The target was the Crinkler effector protein N-terminal domain-containing protein from Phytophthora.

Target sequence: MVEISLKCAIVGQPGTFDVTIDDGKKVSVLKNMIKDKNSTSITCDSKDLKLFLAKTDGGWMRDVDPAVLELTEGRIHPDVQTLIDGKRMGETWSIKDVLEANDMATPQSRQVHVLVVVPEGI

Starting nanobody binder, numbered sequentially rather than by an antibody scheme: QVQLQESGGGLVQAGGSLRLSCAASGSDGRINIAGWYRQAPGKEREQVAGINYRGRTFYADSVKGRFTISRDNDTVYLQMNSLKPEDTAVYYCAALIFYSGGSDTIRFYWGQGTQVTVSS

A model of the two together, with the target as the first chain:
Amino acid sequence: MVEISLKCAIVGQPGTFDVTIDDGKKVSVLKNMIKDKNSTSITCDSKDLKLFLAKTDGGWMRDVDPAVLELTEGRIHPDVQTLIDGKRMGETWSIKDVLEANDMATPQSRQVHVLVVVPEGI
Amino acid sequence: QVQLQESGGGLVQAGGSLRLSCAASGSDGRINIAGWYRQAPGKEREQVAGINYRGRTFYADSVKGRFTISRDNDTVYLQMNSLKPEDTAVYYCAALIFYSGGSDTIRFYWGQGTQVTVSS
């Protein structure tokens, strides 16, 4: 098991945040940690969060990519639409298994790794 | 099955106003993030406005100060004031829809579009 740092972005909210986690942990544990870091802005149960790998054709999204910046400003970039309509991270999978199944390189700095959809509405 | 339906388009003189509505019909789906997009002939589709589940809004520079996006649980609105001929386009709403009790809970949907024509 290897400790990794995952940069997360919540769809429709500005900014990113880091979660440090062992890659042997399940996606459900990652959801708990995401909610804990955002307890004032996430009111749903952590199990209801939907997580997506922030991948592009060339690997991980960059933290300065227009798609990421537009997402945090409330825009819905076509690349993000494709990601959200695609396969989400399965909550019973280990993070390592999700990364390997998707042929992802080791997460690095200046990237965004996880897109978070909070299923809340008015 | 959820469908988005736009209404309120039409022909208007420059300087006029229109209010577009986009209703989610069908099941118990709830709107998370929604936006209005437009596509003029020969142009790429562009987002002109967006609104998230906390009410934060986005506007393209070309419409800022003239357009206002708003929403309730199942309807998204676009108030368009001080319309210009360059606002002529087909306007589409789009939304990320979720179901609080469903087994597959989140999908992105597009409406069919409504024509807005602004004459000079």

All structures and binding effects here were computed, not measured, and would need testing at the bench.

The first candidate carried F58P in the binder's CDR2 loop, where phenylalanine had rested against target R75. Predicted affinity turned out far higher, and this became the baseline for further swaps. Proline touched both G74 and R75, probably fitting this target loop better than a large aromatic ring. Elsewhere, binder I31 gained packing and a backbone hydrogen bond with target I122, and binder Y37 bonded to target Q81.

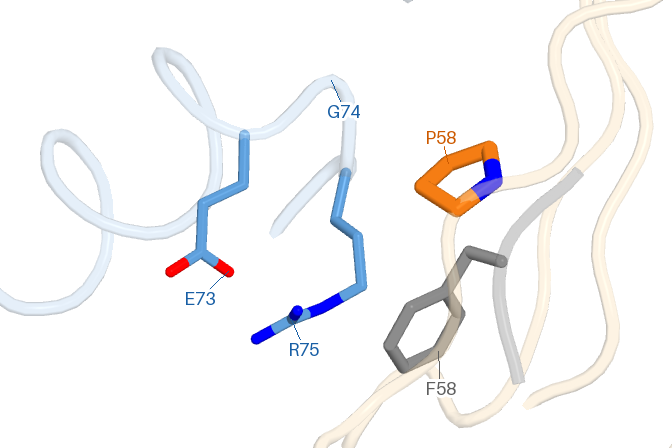
F58P beside target E73, G74 and R75, with the old side chain gray, the new one orange and target residues blue. Throughout, dashed lines are the polar contacts of just the one model drawn; some don't hold up in repeat predictions, and the text doesn't count them.

The next candidate combined N32Y, P58F, F98Y and S103E. Binder N32 had hydrogen-bonded to the target backbone at V118 and E120, P58 had touched target G74 and R75, F98 had lain along target P119 to G121, and S103 had lacked a regular partner. Basically, the swaps cut predicted binding sharply. No reliable pose emerged, so the cause stayed unclear, though the set did undo the helpful proline.

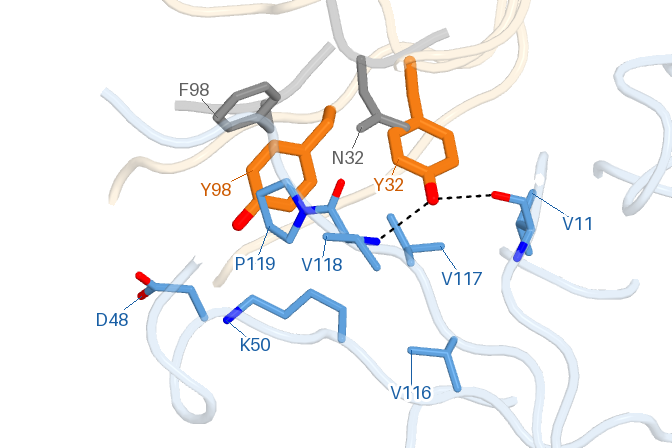
N32Y and F98Y, with target residues including K50, V118 and P119.

I31N changed the CDR1 isoleucine that held target I122 through both packing and a backbone bond. In brief, the prediction was far worse. Asparagine only grazed target G121 and I122, suggesting that a small polar side chain made a poor partner for the target's hydrophobic last residue.

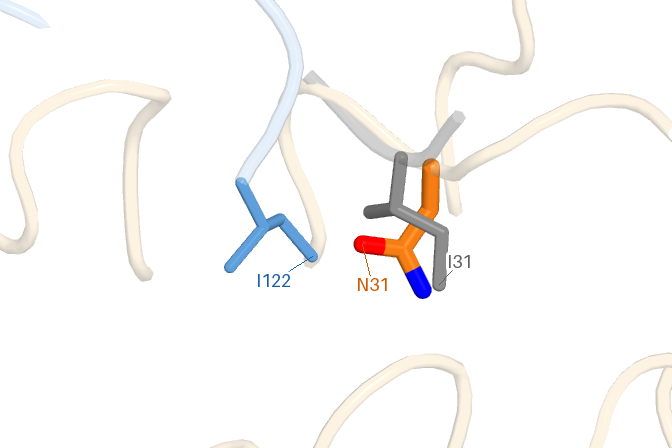
I31N beside target I122.

I31W put tryptophan in place of the same isoleucine against target I122. The verdict on predicted binding: worsened. The backbone bond survived but the packing did not, so hydrophobicity alone seemed insufficient. The broad, rigid ring probably fitted less well than a compact branched chain.

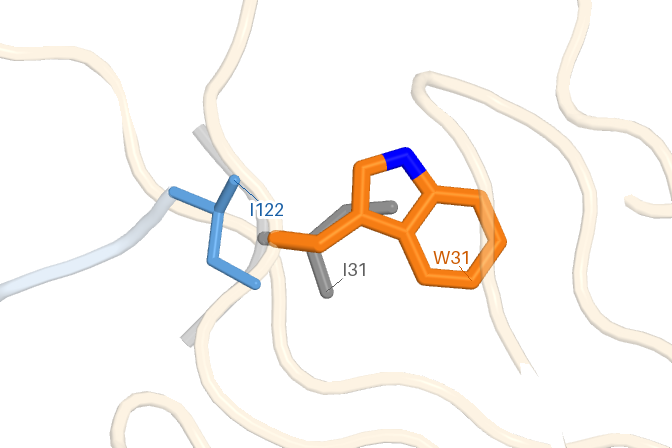
I31W beside target I122.

Another candidate brought together I33D, P58Y, G102N and T105D. Binder I33 had packed against target V11 and I76, and P58 against target G74 and R75, while G102 and T105 had made no lasting contact. Computed affinity came out far lower, and the complex could not be placed with confidence. Burying a charge between hydrophobic residues was one plausible cost and losing the proline another, but neither was isolated here.

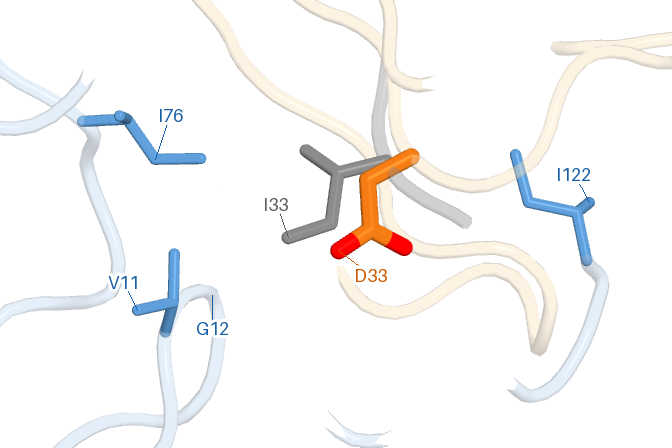
I33D laid onto the baseline pose, near target V11, G12, I76 and I122.

I51V, N52H, L96M and R107N arrived together. Binder N52 had touched target G12 and bonded to its backbone, and L96 had packed against target I84 and V117. Binder I51 and R107 had merely brushed target I122 and D85, respectively. What the swaps did was greatly reduce modelled binding. No dependable pose remained to explain this, though histidine may have been unable to reproduce asparagine's bonding geometry.

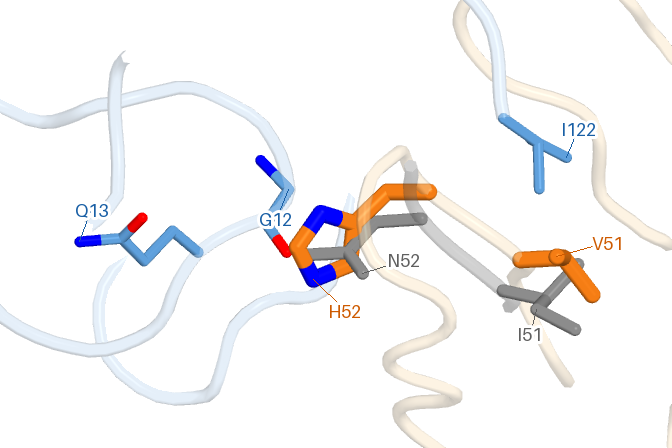
N52H and I51V, with target G12, Q13 and I122.

I51W, on its own, enlarged the CDR2 residue that had skimmed target I122. Summed up, it was predicted to be much worse. The pose shifted, leaving tryptophan in faint contact with target G74. Binder I31 lost its hold on target I122, and binder N52 its bond to target G12. The extra bulk apparently disturbed neighboring contacts while adding little of its own.

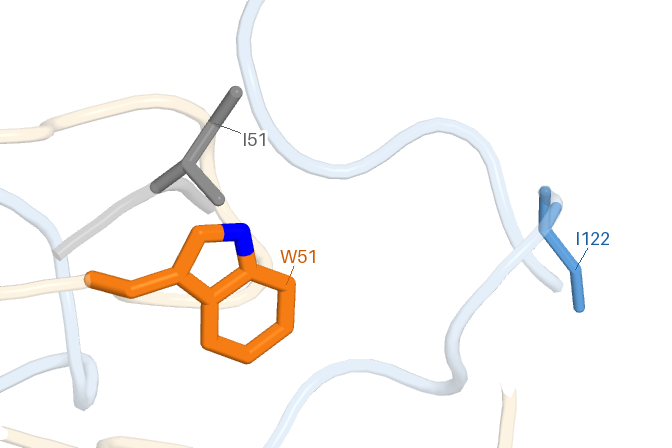
I51W shown with target I122.

Y53D replaced a CDR2 tyrosine that had bonded to the backbone of target S41 and packed against target V118, E120 and G121. The computed verdict: greatly worsened, with no trustworthy pose. Aspartate lacked the ring's reach and surface, and its negative charge may also have been repelled by target E120.

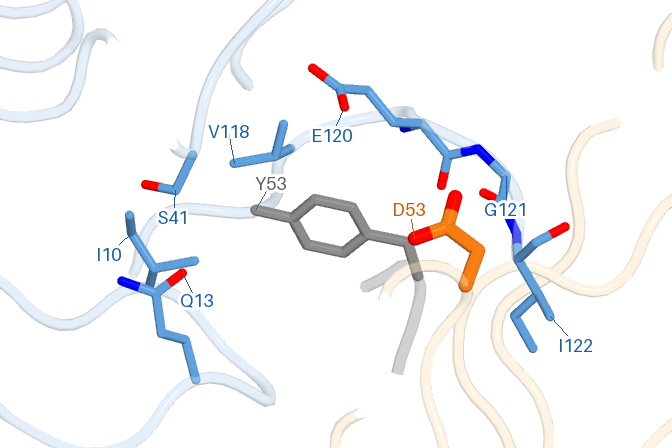
Y53D laid onto the baseline pose, with target residues including S41, V118, E120 and G121.

R54N shortened the neighboring arginine, which had bonded to the backbone of target T40 and leaned on target S41. Predicted affinity proved higher, and the baseline now carried F58P and R54N. Asparagine bonded to the backbone of target G12, while binder N52 gained a bond to that of target G74. A short amide probably suited the nearby loop backbone better than a long, flexible, charged chain.

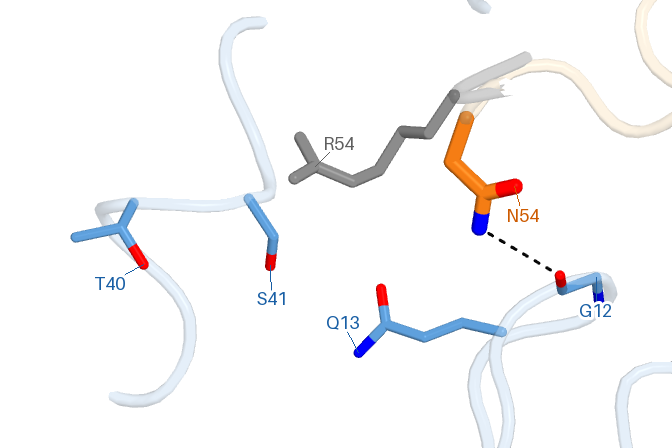
R54N with target G12, Q13, T40 and S41.

The following candidate carried I31Y, Y59Q, D104E and F108Y. Binder I31 had held target I122, and Y59 had grazed target R75. In CDR3, D104 had formed salt bridges with target K50 and R88, and F108 had packed against target I76, Q81 and I84. In essence, the swaps lowered expected binding steeply. Without a credible pose, none could be singled out, although even conservative changes might have misaligned a salt bridge or buried a hydroxyl.

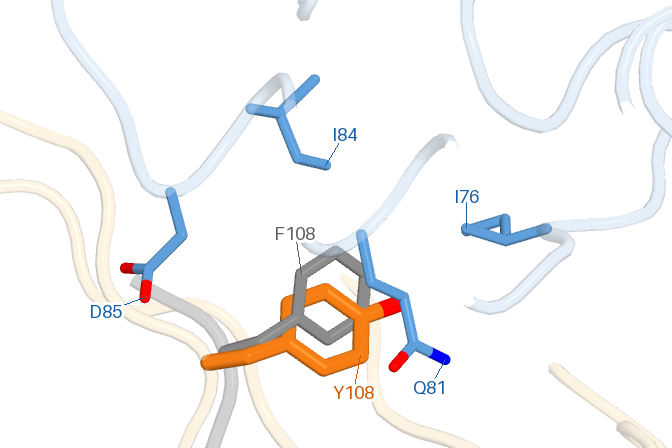
F108Y among target I76, Q81, I84 and D85.

S103I altered a CDR3 serine with no consistent target contact. Put briefly, the modelled result was far worse. Isoleucine scarcely reached target K50, while binder I31 let go of target I122 and binder N52 lost its bond to target G74. In this setting, the new side chain seemed to offer too little to offset the losses elsewhere.

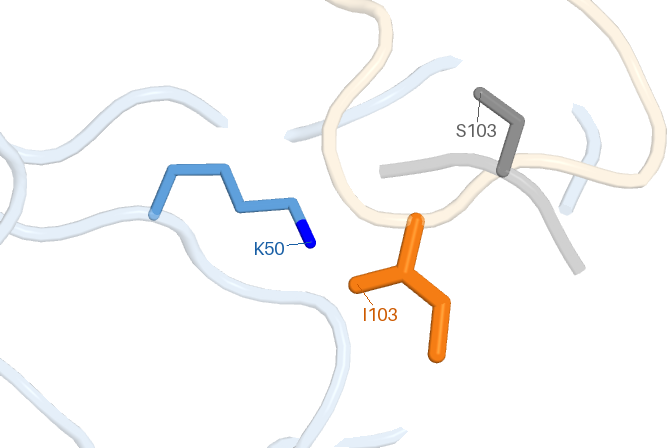
S103I near target K50.

Y59D replaced the CDR2 tyrosine that had lightly touched target R75. The verdict on modelled binding: weakened. Position 59 gained a backbone hydrogen bond with target R75, but no salt bridge formed. Binder Y37 lost packing against target P78 and Q81, as did binder N52 against target G12. Other contacts appeared, however, so the contacts gave no clear explanation.

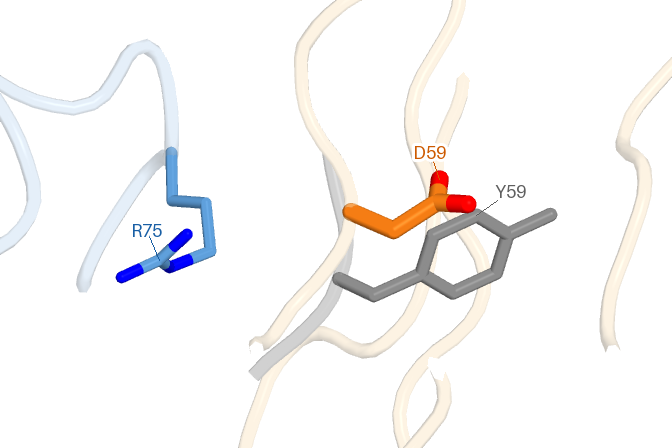
Y59D near target R75.

Next came N54R, P58F, F98Y and T105K. Binder N54 had bonded to target G12, P58 had met target G74 and R75, F98 had covered target P119 to G121, and T105 had no steady partner. Predicted affinity ended up far lower. In a shifted pose, the restored arginine and phenylalanine touched target S41 and R75, respectively. Tyrosine met target P119 and bonded to the E120 backbone, while lysine found no partner. Reversing both earlier gains was the likeliest cause, leaving the other swaps hard to judge.

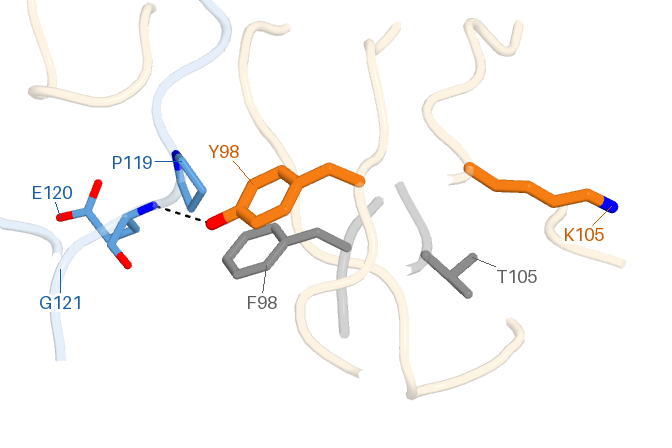
F98Y and T105K, with target P119, E120 and G121.

A further candidate combined I31L, I33R, Y59F and F108K. Binder I31 had held target I122, and Y59 had brushed target R75. Binder I33 and F108 had both packed against target I76, the former also reaching V11 and the latter Q81 and I84. What these swaps did, basically, was slash predicted binding. No convincing pose was found, perhaps because positive charges now faced a largely hydrophobic surface.

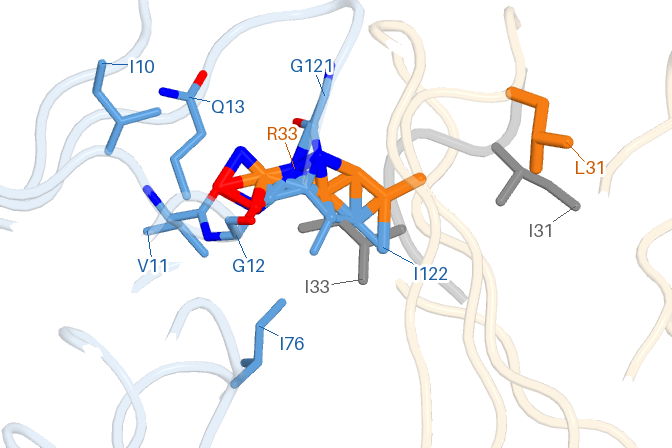
I33R and I31L, with target residues including V11, I76 and I122.

I33N was then tried with S103I, T105D and I106F. Binder I33 had touched target V11 and I76, and I106 had touched target V117, while S103 and T105 had no stable contacts. In a word, the prediction was better, and the whole set joined the baseline. The new phenylalanine nestled against target K50, F52, I84 and R88, and the isoleucine against target D48, K50 and P119. Asparagine kept contact with target I76, and aspartate stayed free. Binder I31 lost its hold on target I122, which was thus not indispensable. Broader CDR3 packing plausibly drove the gain, but no single swap could take credit. Since S103I had hurt alone, its effect apparently depended on its companions.

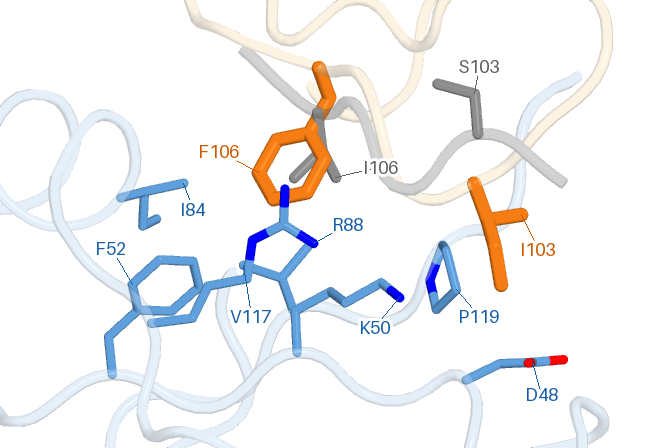
I106F and S103I, with target residues including D48, K50, F52, I84, R88 and P119.

That candidate was the best overall, predicted to bind far better than the starting nanobody. It carried I33N, R54N, F58P, S103I, T105D and I106F.

Final sequence: QVQLQESGGGLVQAGGSLRLSCAASGSDGRINNAGWYRQAPGKEREQVAGINYNGRTPYADSVKGRFTISRDNDTVYLQMNSLKPEDTAVYYCAALIFYSGGIDDFRFYWGQGTQVTVSS

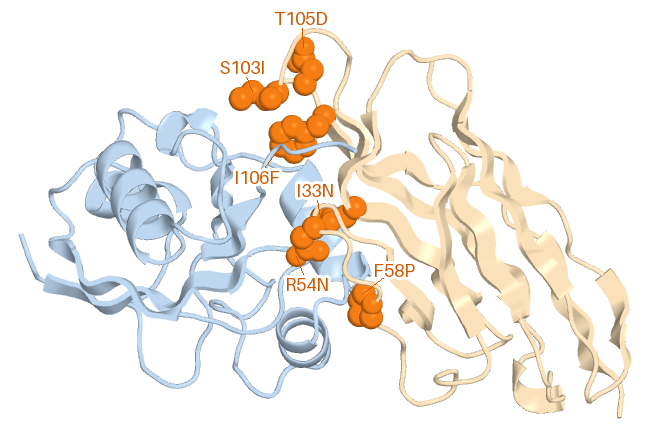
The whole final complex, with the target pale blue, the binder pale orange and side chains that differ from the start as orange spheres.

For this target, the predictions favored compact CDR2 residues against the loops: proline at binder position 58 beside target G74 and R75, and asparagine at 54, alongside N52, bonding to the backbone of target G12. Position 53 favored tyrosine over aspartate near target V118 and E120. Binder N32 and the framework residues Y37 and Q47 supplied further bonds to the target backbone, though none was tested alone.

In CDR3, the predictions favored hydrophobic side chains around a charged anchor. Binder F98 and I103 met target P119, F106 and F108 covered the surface around target I84, and D104 paired with target K50 and R88. Support for these choices came from contacts and combined swaps, so it applied to the arrangement as a whole.

The predictions disfavored asparagine or tryptophan in place of binder I31, tryptophan at 51, aspartate at 53 or 59, and isoleucine at 103 without its accompanying swaps. They also argued against aromatic rings at 58 and, less certainly, against charges at 33 or 108, facing the hydrophobic patch around target I76.